Scientist: The target is gliding motility protein GldC: MDQKNHPESIAWTATDSGVKEAQQAKAMMLAFWDKNKKSALHIDLWTKEMMVDEMAEFYFQMMTTMADTFSRATAHSEFVAHMKNSASEFKEKFIELRSKEKRS

The starting minibinder is: DSNRRPPGLSEEQLELLKRLAKSLGAEIEETPDGITIKIRITIKFRDDDDDDDDDRRGYIVTLDIELKFKKKN

Where do they meet?

Colleague: The binder's opening loop runs past target residues 3–6 and 46–55. Its first helix covers target I43 and L45, and its third strand pairs with target residues 8–15. All structures and outcomes here are computed predictions, not measurements.

Scientist: The first trial makes L16F and L63I. Binder L16 grazes target L41 and I43, and L63 rests on target W12. I claim the variant binds better. Agree?

Colleague: Disagree; predicted binding is worse. No reliable pose emerges to explain why, so the start remains our reference.

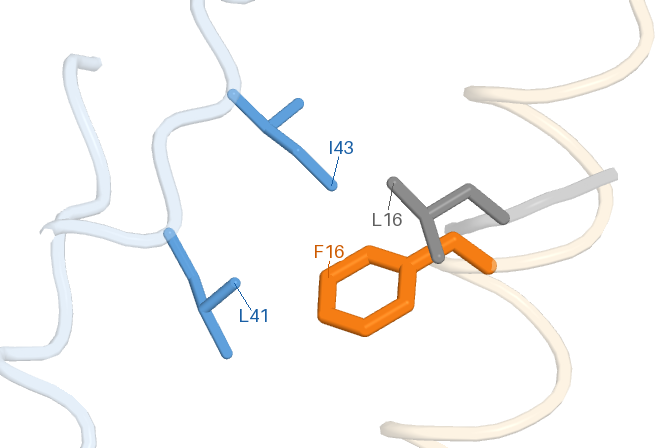
L16F near target L41 and I43, with the old side chain gray, the new orange and target residues blue. Only one of the repeated predictions is pictured each time, with dashes for its possible hydrogen bonds; the text goes by what most predictions agree on, which may be fewer bonds.

Scientist: Are D1S and A21F favourable? D1 forms a salt bridge with target R98; A21 has no steady contact.

Colleague: Yes, predicted favourable, and this becomes the reference. S1 gives up the bridge, while F21 reaches target L30. Added hydrophobic burial may outweigh the loss, though neither mutation is isolated.

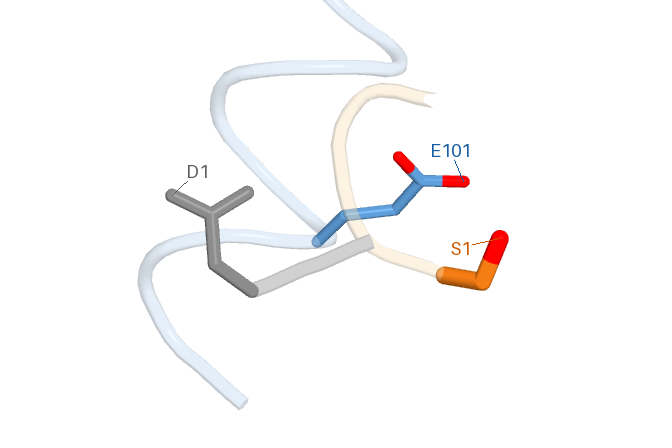
D1S near target E101, with the old binder laid onto the new pose.

Scientist: Would L20F, E66L and L67F disrupt binding? L20 skims target L41 and I43, E66 pairs with target A11, and L67 contacts target I10, M28 and L45.

Colleague: No, modelled binding looks undisturbed; the reference stays. F20 packs more firmly and the other two keep their partners, so extra bulk apparently fits without helping.

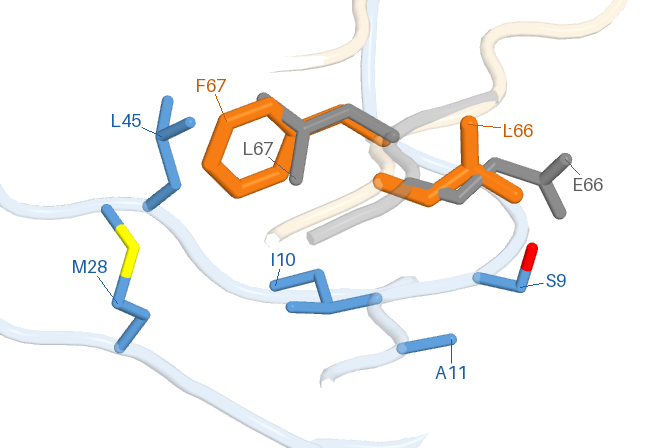
L67F and E66L beside target I10, A11, M28 and L45.

Scientist: L9 hydrogen-bonds to target N5 and touches target L45, S10 brushes the target's N-terminus, and K72 has no steady partner. Claim: L9A, S10Q and K72R improve binding.

Colleague: Disagree; it is predicted to weaken. Without a trustworthy pose, the cause is unclear.

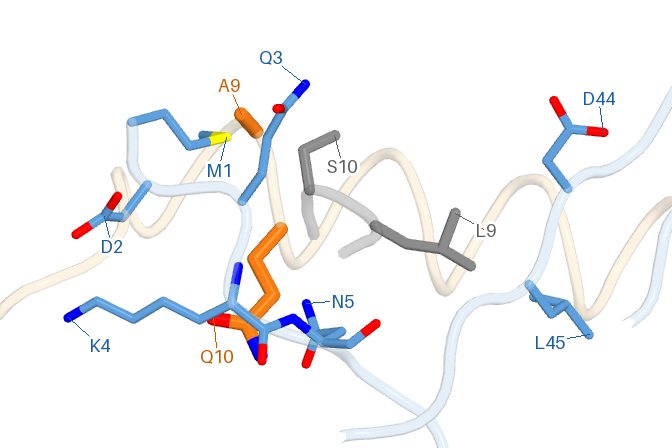
L9A and S10Q near target Q3, N5 and L45, with the variant laid onto the earlier pose.

Scientist: Are R5K, S10P and E11Y favourable? R5 contacts target H6 and K48, S10 touches only lightly, and E11 hydrogen-bonds to target N5.

Colleague: No, predicted unfavourable, with an uncertain pose. Proline might distort the start of the helix, or tyrosine might forfeit the N5 bond.

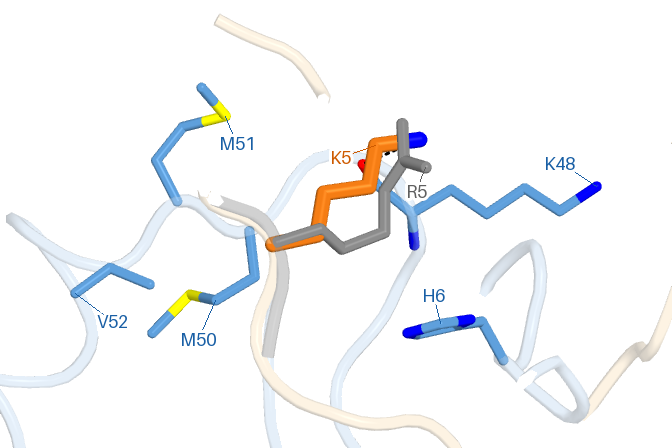
R5K near target H6, K48 and M51.

Scientist: Would R5P and E11D, at two of those same contacts, disrupt binding?

Colleague: No, they enhance predicted binding, giving a new reference. P5 lies against target K48 and M51, and D11 keeps the N5 bond. Proline may steady the loop while removing a positive charge beside that lysine.

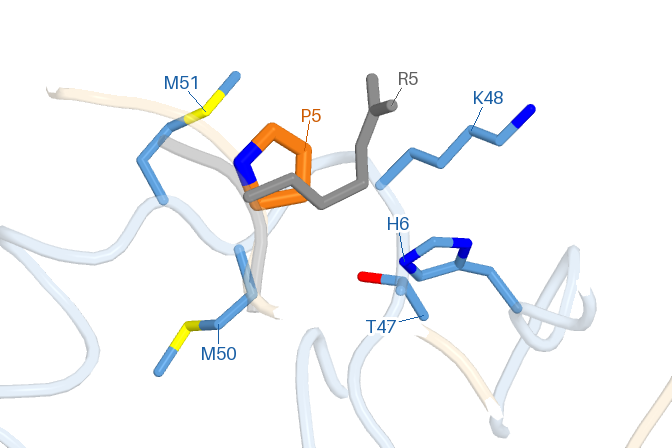
R5P beside target H6, K48 and M51.

Scientist: Besides those P5 contacts, P7 touches target Q3, and L9 target N5 and L45. I claim P5W, P7Y and L9H bind better.

Colleague: Disagree; the prediction is worse. All three rings reach target W46, but binder S2 loses its bonds to target R98 and E101. Replacing two prolines may also loosen the loop.

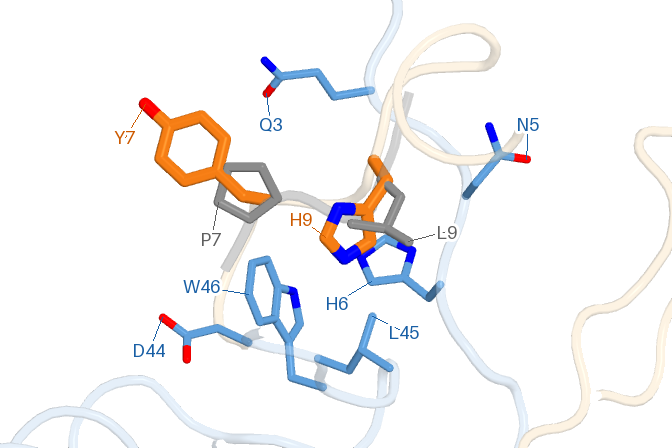
L9H and P7Y around target Q3, N5, L45 and W46.

Scientist: Are L17N and F21Y favourable? L17 lies on target I43 and L45, and F21 now on I43.

Colleague: Predicted neutral, so we keep the reference. N17 hardly reaches L45, while Y21 holds I43. New loop bonds to target W46 may compensate.

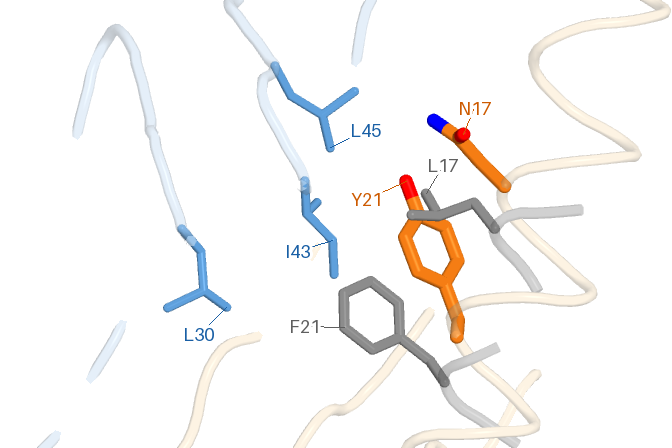
F21Y and L17N near target L30, I43 and L45.

Scientist: Would R4S and F69Y disrupt binding? R4 bonds to target V52 backbone to backbone; F69 sits against target N5, H6 and P7.

Colleague: No, computed binding is about equal, and the reference holds. Those contacts persist, plausibly because serine offers the same backbone and tyrosine a similar ring.

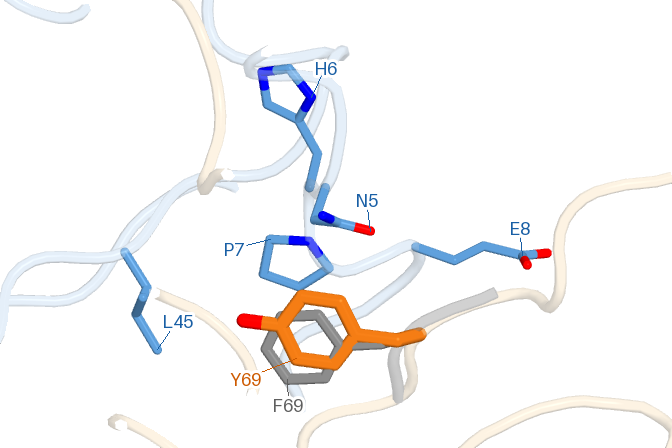
F69Y beside target N5, H6 and P7.

Scientist: Claim: R4K, L24P and I65L improve binding. R4 holds target V52, L24 has no steady contact, and I65 touches target M28.

Colleague: Disagree; modelled binding drops. The V52 and M28 contacts survive and offer no explanation. Proline may disturb the binder's helix.

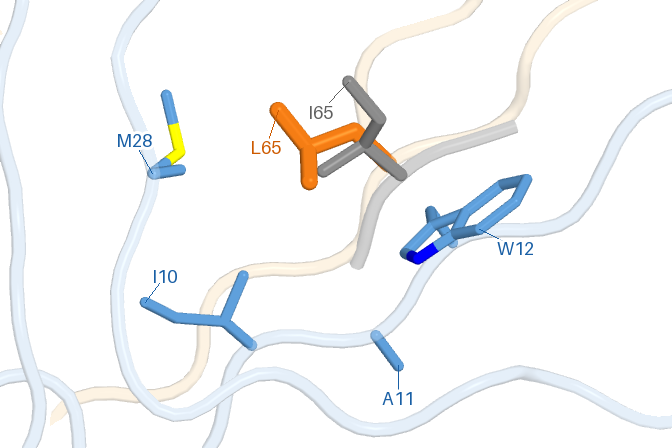
I65L near target I10, W12 and M28.

Scientist: Are P5Y and D64M favourable? P5 meets target K48 and M51; D64 pairs with target T13.

Colleague: Predicted neutral, leaving the reference unchanged. Y5 adds target H6 and M64 keeps the backbone pairing, but binder N3 loses its bonds to target V52 and D53, perhaps cancelling any gain.

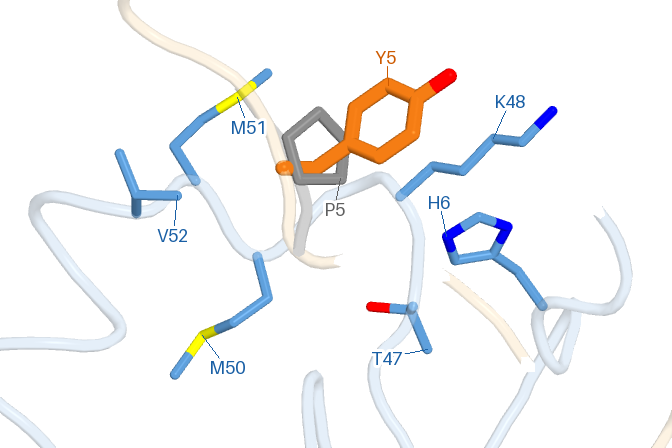
P5Y beside target H6, K48 and M51.

Scientist: Would P6A and D11E disrupt binding? P6 nestles against target W46, V52 and M55; D11 bonds to target N5.

Colleague: No, predicted binding looks undisturbed; the reference stands. A6 trades some packing for a backbone bond to target M50, and either acid evidently reaches N5.

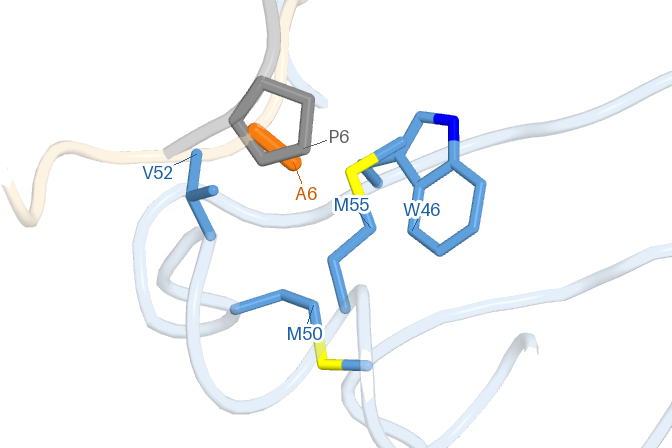
P6A near target W46, M50, V52 and M55.

Scientist: L17 covers target I43 and L45, L20 covers target L41 and I43, and E33 would replace an aspartate with no steady contact. I claim L17V, L20K and D33E bind better.

Colleague: Agree, predicted binding improves, and this becomes the reference. V17 keeps L45, and binder L24 reaches target L41. K20 retains the packing and hydrogen-bonds to the backbone of target H42. Lysine's greasy stem and polar tip may suit this strand edge, though the credit is shared.

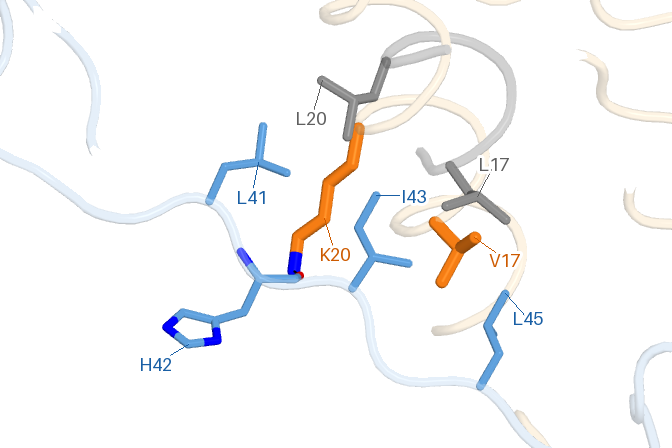
L20K and L17V against target L41, H42, I43 and L45.

Scientist: Are P5D, L14V and F69Y favourable? P5 touches target K48 and M51, L14 target N5, and F69 target H6, P7 and L45.

Colleague: No, predicted binding is far worse. D5 loses M51, V14 loses N5, Y69 loses L45, and neighbouring loop contacts go too. F69Y was tolerated earlier, which casts suspicion on the other two.

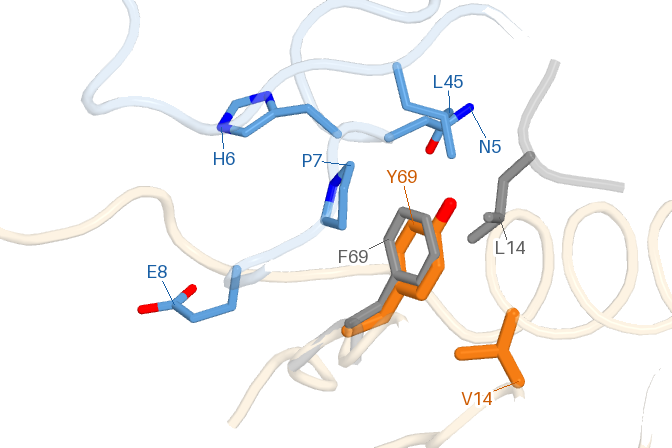
F69Y and L14V near target N5, H6, P7 and L45.

Scientist: Would S2P, T62I and L67I disrupt binding? S2 grazes target R98, T62 pairs with and leans on target T15, and L67 contacts target I10 and L45.

Colleague: No, modelled binding strengthens, making this the reference. P2 still grazes R98 and I62 keeps the backbone bonds, while I67 adds target P7 and M28. Isoleucine favours strands and may fit this hydrophobic patch better.

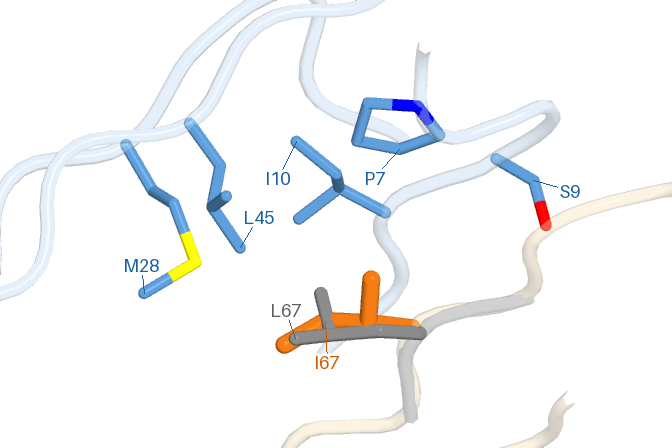
L67I among target P7, I10, M28 and L45.

Scientist: Claim: N3E, G8D and E66A improve binding. N3 bonds to the backbone of target V52 and D53, G8 to target Q3 and H6, and E66 to target A11.

Colleague: Disagree; the prediction is far worse. A66 keeps its pairing, but E3 and D8 lose those bonds. E3 probably repels target D53, and D8 may strain the loop despite a salt bridge to target K48.

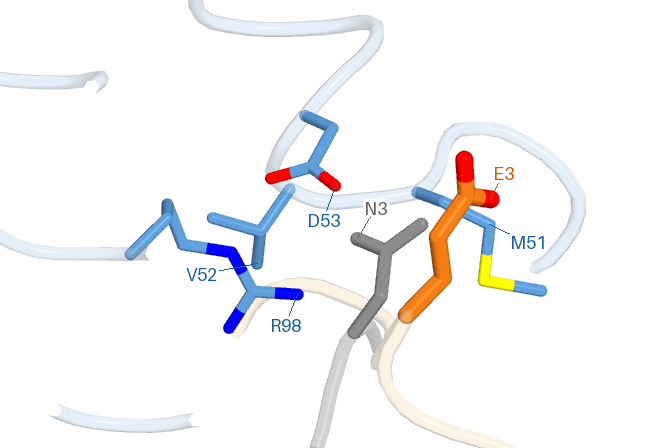
N3E near target M51, V52, D53 and R98.

Scientist: Are L63I and K70R favourable? L63 rests on target W12, and K70 on target E8.

Colleague: Predicted neutral, so the reference stays. I63 loses W12 while R70 gains a salt bridge to E8, possibly an even trade. This hints that L16F caused the first trial's setback, although the background differs.

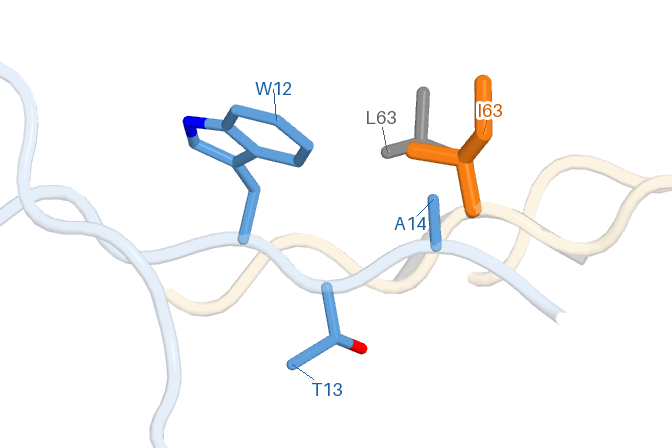
L63I near target W12, T13 and A14.

Scientist: Would L9S, D64Y and K68N disrupt binding? Their current backbones bond to target N5, T13, and E8 and S9, respectively.

Colleague: No, computed binding looks undisturbed, and the reference holds. Those bonds remain, and N68 adds another to target S9. Backbone seems to matter more than side chain here.

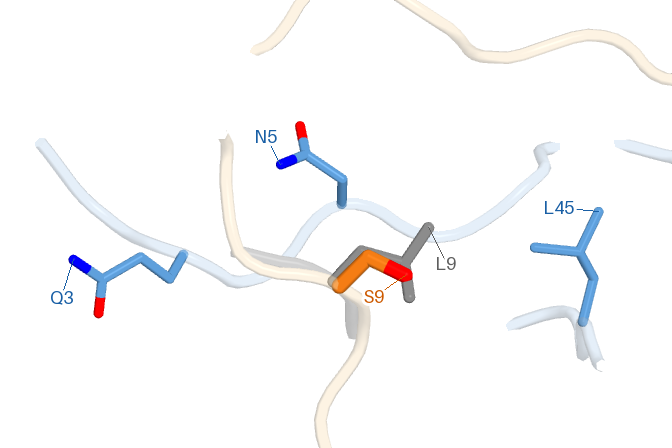
L9S near target Q3, N5 and L45.

Scientist: Which design comes out best?

Colleague: The one carrying D1S, S2P, R5P, E11D, L17V, L20K, A21F, D33E, T62I and L67I. It has a confident modelled interface and is predicted to bind far better than the start: SPNRPPPGLSDEQLELVKRKFKSLGAEIEETPEGITIKIRITIKFRDDDDDDDDDRRGYIVILDIEIKFKKKN

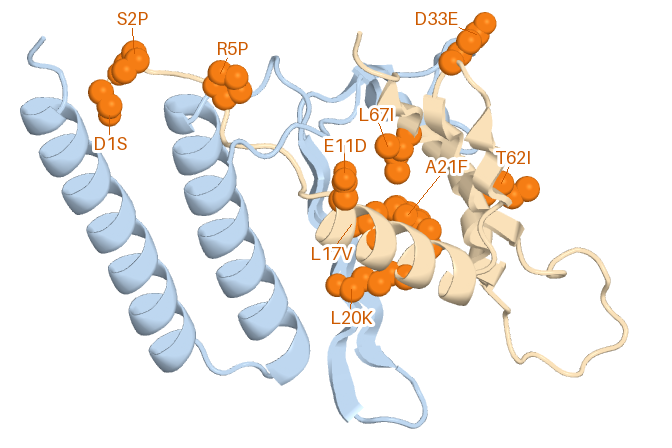
The final complex, with the target pale blue, the binder pale orange and side chains differing from the start as orange spheres.

Scientist: What does this target want from a binder?

Colleague: The predictions favour backbone pairing from binder positions 62, 64, 66 and 68, where side chains can vary. Alongside it, they favour isoleucine at 67 and an aromatic ring at 69. On the helix, they favour leucine at 14 and an acid at 11 against target N5, with lysine at 20 and an aromatic at 21 over target L41, I43 and L45. In the loop, they favour asparagine at 3, proline at 5 and glycine at 8.

They argue against acids at 3, 5 and 8, crowding the loop with large rings, shortening L14, and proline at 10 or 24. Every trial combines mutations, so each single-residue preference remains an inference.